The target is the bacterial ribonuclease VapC.

Target sequence: MIFVDASALIAIITGEPGADLLADRLESDVDRLCSAMSVWETVAGLSRSYSFAPAAAQLHVERFRAALRLRLVVMGEVEMNLALEAYGRYGRGCHKAALNMGNCFAYGCARAHGARLLYLGEDFAQTDLAWAE

Starting antibody Fv, with heavy (HC) and light (LC) chains each numbered sequentially: VH: EVQLQESGPSLVKPSQTLSLTCSVTGDTILLTRASWIRKFPGNKLEYMGYINYIGITNYHPSLKSRISITRDTSKNQYYLQLNSVTTEDTATYYCASASGSVWGAGTTVTVSS VL: DIVLTQSPATLSVTPGDSVSLSCRASQSVKNELHWYQQKSHESPRLLIKYASELVSGIPSRFSGSGSGTDFTLSINSVETEDFGMYFCQQGKNYLPTFGGGTKLEIK

Folding the sequences together gives this model.
């Protein structure tokens, strides 16, 4: 079971450096999760970083989610509490990981489902959900 | 399982455009990128470029002025065009998956008068 | 561009010998280095991915090591079917690049 952070979705969709490793990991697990926040952040990130109009970015993300059968999980009270715990441990001003709100909810969702967290970059690498490679 | 097959002409005259097709079959739940690679007669490999799932391309700097990689997702096909070819473009041309785990059989193209 | 330099260019061995092929990158590629085999009249075949991960179906006599800029492909007890070209490829950049190759040939 794998929860896909927006950083990984953007990287795979756009073909950024490191995307091949992320795509391999994603393809090796058939139980693939994302959240409404992950989807929103992916659309926003494509719009900001790659100059897609928001409607075009949304279409790309929706097609990609359907193609990879990403299951959209609910962010309820359990996920919120775990995200707040992550903020207290790894949040900006508390830890070198400096997790923002989106990072904390991705962390919380992964923990709530016992899922591995798929990500790109250094933020999550400083947490207890870092890949053991 | 995914399979790739190249098709196109085996002989092209200098100054013409080389056009190749990569057909994708099998389990087509795919793929961050599709790539074109060529092997020269001296056993040298060149990564020519790729096109990703949303149509963003990246090309070898030496080819940027003459290369075009496109796709038709409804047909599961990828296309290579190489303009203004010379005898130095004589090579075996491959399409490959992003992970490099799947390659087509290759197609040999000779550029000769 | 990341330049990959493979050495030696040619390696002549007798079946049963153990060999090591070198790939050196002009800048760090971390572990994003892959090894391919290509025999005459065949497509390239992925052997090792991410420096050391053996691809399913590849014989265990193949192994990879290294990180950063210096990488090695090792073949323990070369078999007659192993002769051919070996290429390293980096995936760190937006555009992957190949090394110049090492030809493994019978002595």

All structures and binding effects here come from a prediction model, not from laboratory tests.

The first candidate is LC E53R, in CDR-L2. The starting design has no reliable pose, so the glutamate's contacts are unknown. The swap yields a binder predicted to grip the target more firmly, and this becomes the incumbent. The arginine forms a salt bridge with target E133, suggesting that positive charge suits this acidic neighborhood.

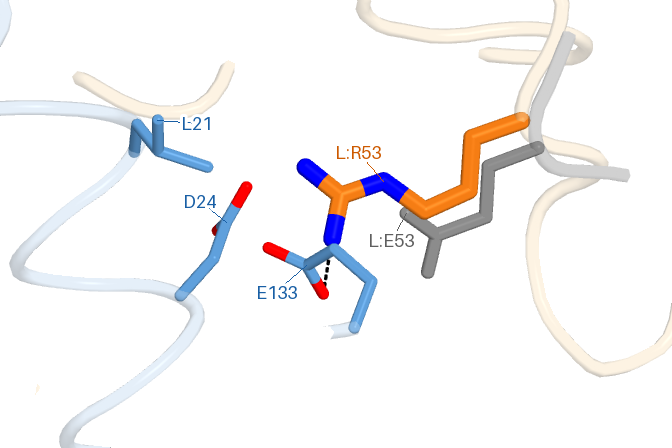
LC E53R beside target L21, D24 and E133, with the old side chain gray, the new one orange and target residues blue. Throughout, dashed lines are the polar contacts of just the one model drawn; a bond that most other predictions lack is treated as absent in the text.

HC R33S replaces a CDR-H1 arginine that makes a salt bridge with target D20. Given this swap, the binder is expected to bind far worse, so the incumbent stays. No dependable pose remains. Serine is probably too short to stand in as a partner for the aspartate.

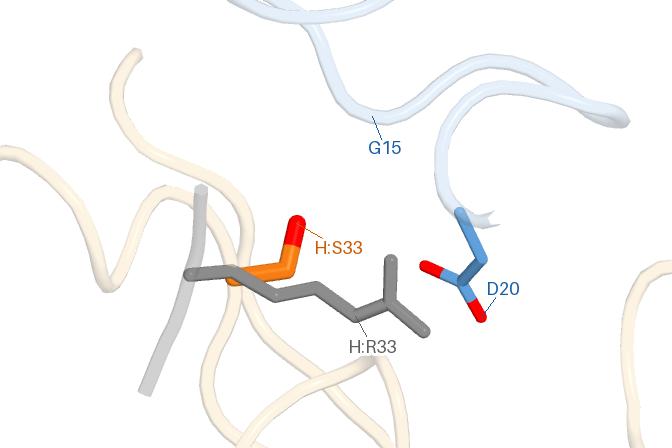
HC R33S with target G15 and D20.

The next candidate combines HC L30F, HC N58Y, LC E32L and LC N93S, all at residues without steady target contact. Predicted affinity improves over the incumbent, and all four carry forward. LC L32 packs on target G18. HC F30 grazes target F64, HC Y58 target T14 and Y50, and LC S93 target P17. Several small additions of contact may add up, but none can be singled out.

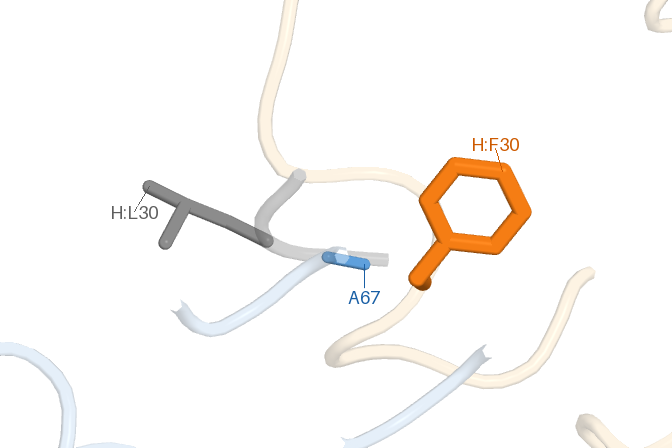
HC L30F near target A67, with the old binder laid onto the new pose.

HC T32F changes a CDR-H1 threonine with no steady contact, and HC S99G a CDR-H3 serine that only brushes target D20. Carrying both, the binder is predicted to outperform the incumbent, and replaces it. HC F32 settles against target I12, A23, F64 and L68, the HC G99 backbone hydrogen-bonds to target D20, and HC F30 gains contact with target R32. Covering a hydrophobic patch and bringing the backbone up to the aspartate could both contribute.

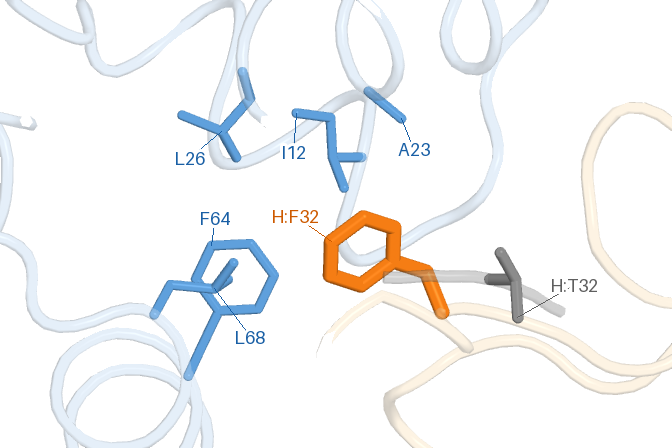
HC T32F among target I12, A23, L26, F64 and L68.

Next come HC F32N, HC Y53A, LC R53K and LC Y94A. HC F32 covers that hydrophobic patch, while HC Y53 packs on target I13 and F64 and shares a backbone hydrogen bond with I13. LC R53 by now merely grazes target L21, and LC Y94 rests on target E16 and P17. In the model, the swaps leave the binder far worse at binding, and are dropped. The pose shifts, HC N32 and LC A94 have no steady contacts, HC A53 keeps only target F64, and LC K53 brushes target E133. Removing three aromatic rings probably costs too much packing.

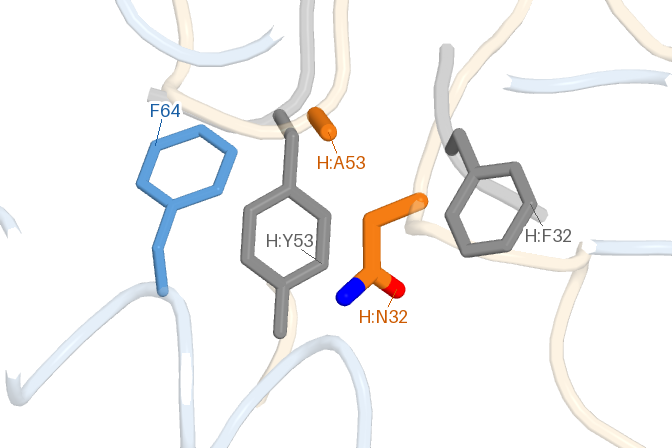
HC Y53A and HC F32N near target F64, with the old binder laid onto the new pose.

Another candidate joins HC F32R and HC Y53L, at the same two aromatics, with HC N52D and LC L32V. HC N52 packs on target T14 and hydrogen-bonds to its backbone, and LC L32 lies on target G18. This yields a binder expected to grip far less firmly than the incumbent, which stays. The model finds no trustworthy pose. Arginine is a poor match for a hydrophobic patch, and aspartate lacks asparagine's side-chain hydrogen-bond donor, though any of the swaps could contribute.

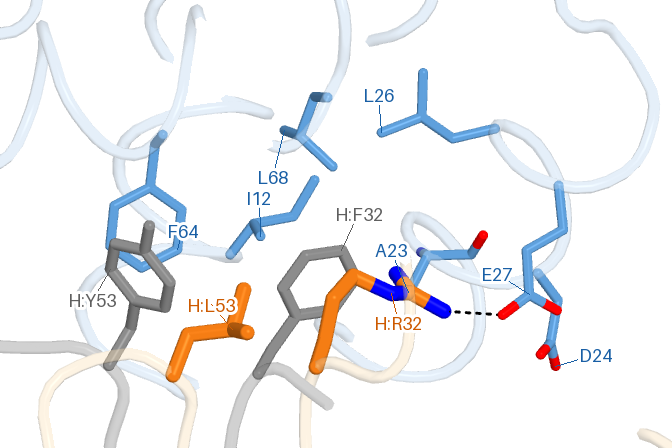
HC F32R and HC Y53L with target I12, A23, D24, E27, F64 and L68.

LC N31I alters a CDR-L1 asparagine that only brushes target E133. With it, the binder is predicted to bind no differently, and the swap is not kept. The isoleucine makes no steady contact, so this position seems peripheral.

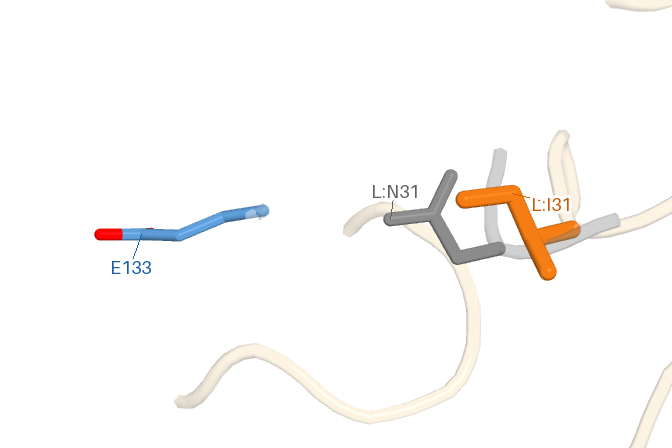
LC N31I near target E133.

HC R33Y puts tyrosine in place of the arginine paired with target D20. Predicted affinity diminishes versus the incumbent, which stands. The tyrosine packs on target G15 and hydrogen-bonds to D20. It preserves a link to the aspartate, but in these surroundings that apparently falls short of the salt bridge.

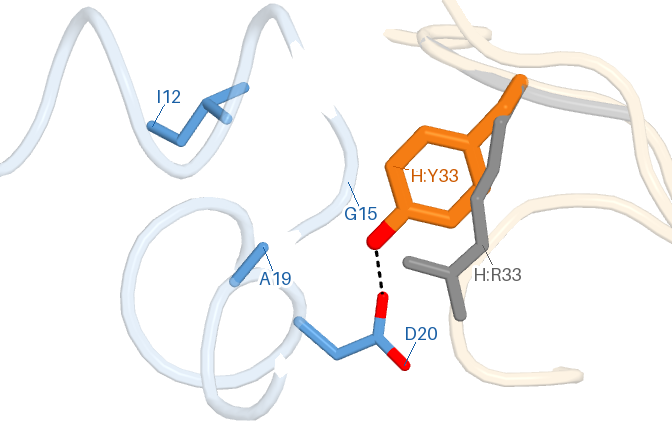
HC R33Y with target I12, G15, A19 and D20.

HC R33Y and LC N31I now come with HC F32N, at the hydrophobic patch, and HC I56G, at a CDR-H2 residue that packs on target Y50. This candidate is predicted to underperform the incumbent and is set aside. HC Y33 touches target G15 without bonding to D20, HC N32 has no steady partner, and HC G56 and LC I31 make only glancing contacts. HC F30 also loses target E27, R32 and L68, so a general loosening of CDR-H1 is a plausible cause.

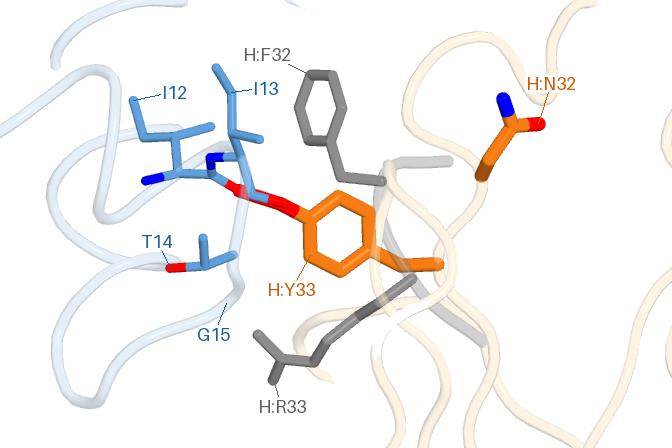
HC F32N and HC R33Y with target I12, I13, T14 and G15, the old binder laid onto the new pose.

HC I54Y and HC Y58L both lie in CDR-H2. The isoleucine nestles among target I13, Y50, F52 and H60, whereas the tyrosine just skims target T14 and Y50. In the model, the pair leaves the binder far worse at binding, and neither is kept. HC Y54 retains only target I13 and H60, HC L58 has no steady contact, and the pose shifts, with HC F30 losing its packing. Tyrosine may be too bulky for the isoleucine's niche, although its effect is not isolated.

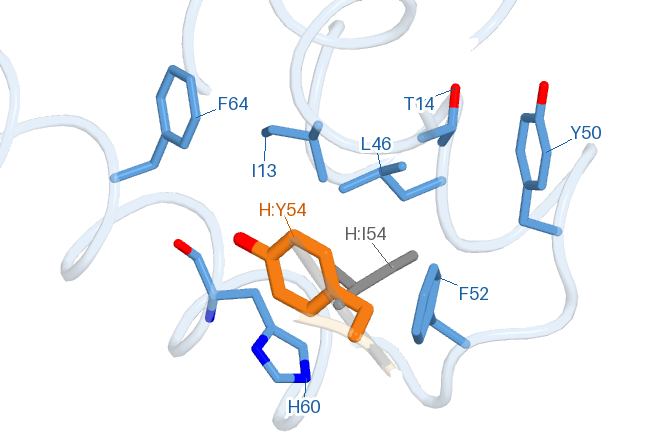
HC I54Y among target I13, L46, Y50, F52, H60 and F64.

The next candidate combines HC R33Y, HC A98G, LC K92N and LC Y94K. HC R33 pairs with target D20, which HC A98 grazes. In CDR-L3, LC K92 brushes target P17 and LC Y94 packs on target E16 and P17. The swaps yield a binder predicted to grip more firmly, and it becomes the incumbent. HC Y33 now packs on target D20 as well as G15 and hydrogen-bonds to D20, while the other three touch only lightly. Since HC R33Y alone was unfavorable, its companions evidently matter. HC G98 might give the ring room, but the contacts do not settle this.

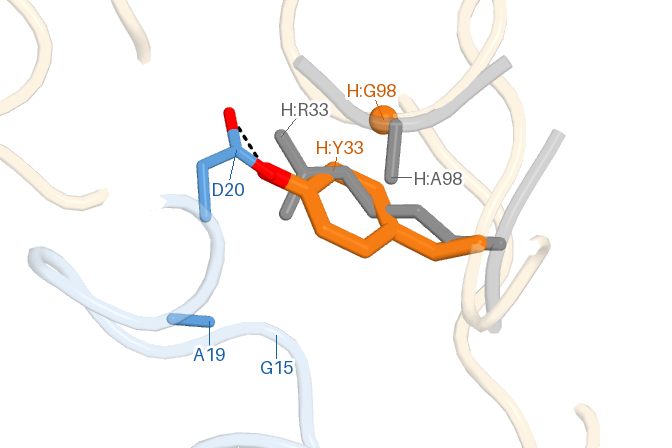
HC R33Y and HC A98G with target G15, A19 and D20.

HC I56Q changes a residue resting on target Y50, and LC S52K one without steady contact. Given both, the binder is expected to bind about as well, and the incumbent stays. HC Q56 still packs on target Y50, and LC K52 finds no partner. Glutamine seems long enough to supply similar packing.

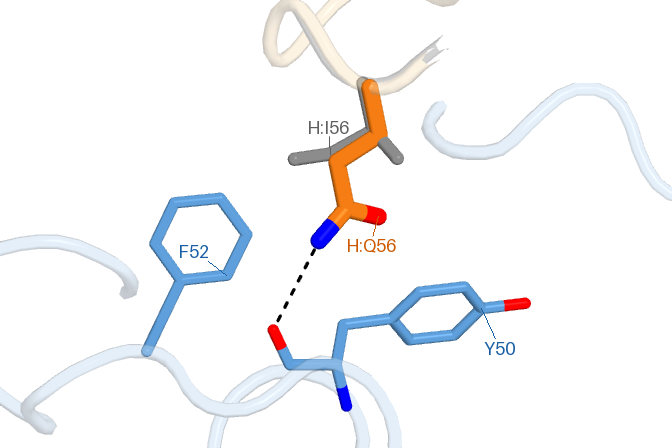
HC I56Q with target Y50 and F52.

HC F32Q, HC Y33R, HC Y50S and HC G99F come together. HC F32 covers the hydrophobic patch, HC Y33 and G99 hydrogen-bond to target D20, and HC Y50 to the backbone of target G15. Computed affinity falls below the incumbent's, so the set is discarded. HC Q32 hydrogen-bonds to target D24 and HC F99 packs on target D20, but HC R33 and S50 lack steady contacts, and HC Y53 loses target I13. CDR-H2 gains other backbone bonds, which apparently cannot repay these losses.

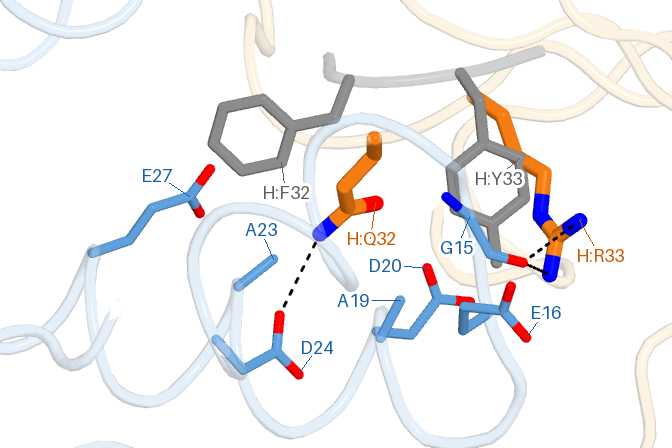
HC F32Q and HC Y33R with target G15, D20, A23, D24 and E27.

HC T28I alters a CDR-H1 threonine with no steady target contact. This candidate is predicted to match the incumbent and is not adopted. The isoleucine finds no partner either, presumably because it lies too far from the target.

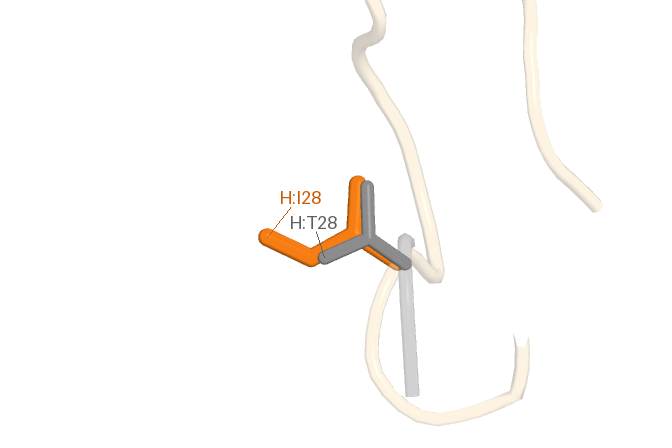
HC T28I, with no target residue close enough to draw.

HC G99F is paired with LC S93N. The glycine's backbone bonds to target D20, and the serine skims target P17. In the model, the pair leaves the binder worse at binding, so the incumbent holds. LC N93 keeps the same light touch, while HC F99 packs on target G15 and D20 without the hydrogen bond. That lost bond is the likelier cause, since a nonpolar ring is a poor substitute beside a carboxylate.

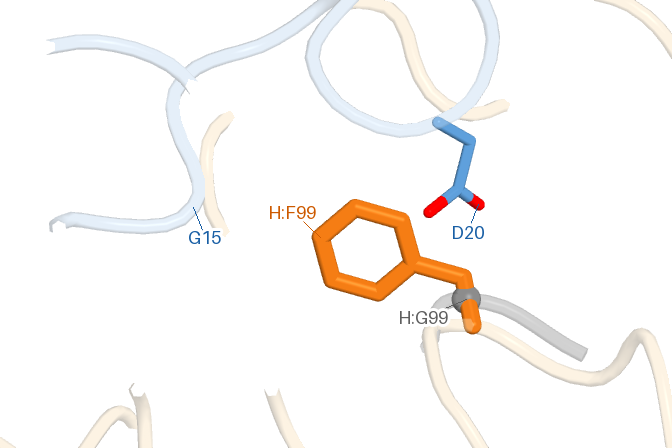
HC G99F with target G15 and D20.

Another candidate combines HC F32T, HC G98D, HC G99Q and LC K49E. These replace the ring on the hydrophobic patch, both glycines beside target D20, and a framework lysine salt-bridged to target D24. The resulting binder is expected to grip far less firmly and is dropped. No reliable pose emerges. Placing acids near target D20 and D24 probably causes repulsion, on top of the lost aromatic packing.

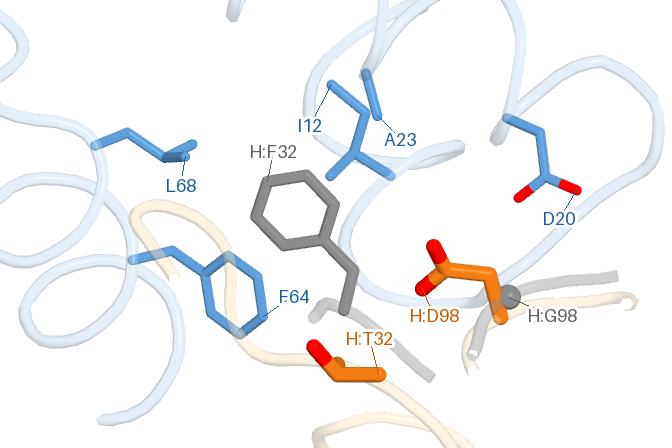
HC F32T and HC G98D with target I12, D20, A23, F64 and L68.

HC F30R and HC F32L replace two CDR-H1 rings, the first packed on target E27, R32 and L68, the second on target I12, A23, F64 and L68. With these swaps the binder is predicted to bind worse, and the incumbent remains. HC R30 forms salt bridges with target D24 and E27, but HC L32 reaches only target I12 and F64. HC Y33 also stops packing on target D20, and HC G99 loses its bond there. The new charge pairs seem not to offset the thinner packing and looser hold on D20.

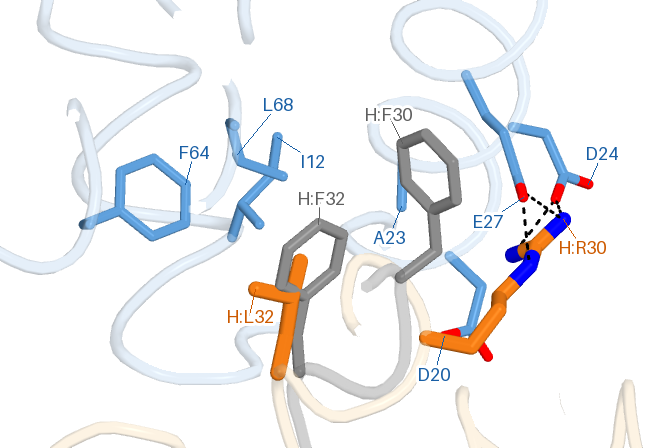
HC F30R and HC F32L with target I12, D20, D24, E27, F64 and L68.

The best design overall is the incumbent established by HC R33Y, HC A98G, LC K92N and LC Y94K. It retains HC L30F, T32F, N58Y and S99G, and LC E32L, E53R and N93S. It is predicted to bind far better than the start, with moderate confidence in the modelled interface.

Final sequence: VH: EVQLQESGPSLVKPSQTLSLTCSVTGDTIFLFYASWIRKFPGNKLEYMGYINYIGITYYHPSLKSRISITRDTSKNQYYLQLNSVTTEDTATYYCASGGGSVWGAGTTVTVSS VL: DIVLTQSPATLSVTPGDSVSLSCRASQSVKNLLHWYQQKSHESPRLLIKYASRLVSGIPSRFSGSGSGTDFTLSINSVETEDFGMYFCQQGNSKLPTFGGGTKLEIK

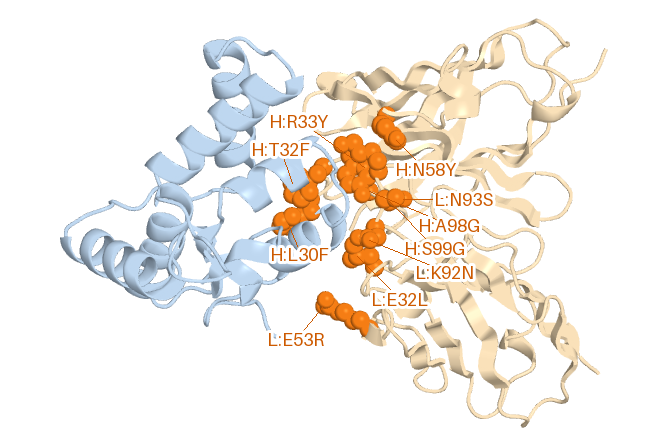
The final complex, with the target pale blue, the binder pale orange and side chains that differ from the start as orange spheres.

The predictions favor a binder that covers the target's hydrophobic surface with well-fitted side chains. Phenylalanine at HC 32 suits target I12, A23, F64 and L68, flanked by HC F30 and Y53. Every candidate replacing it is predicted to fare worse, though always alongside other swaps. Isoleucine at HC 54 fits among target I13, Y50, F52 and H60. HC Y53, N52 and Y50 add hydrogen bonds to the backbone of target I13, T14 and G15, respectively.

On the acidic side, target D20 favors a long hydrogen-bond donor at HC 33, either arginine or, with suitable accompanying swaps, tyrosine, together with glycine at HC 99. Target D24 takes a salt bridge from LC K49 and a hydrogen bond from LC Y50, which also bonds to the backbone of target D20 and L21. Positive charge is preferred to negative at LC 53, while HC 28, LC 31 and LC 52 appear tolerant.

The predictions argue against stripping the central aromatic rings, shortening HC 33 to serine, adding bulk at HC 54 or 99, or placing acids near target D20 and D24.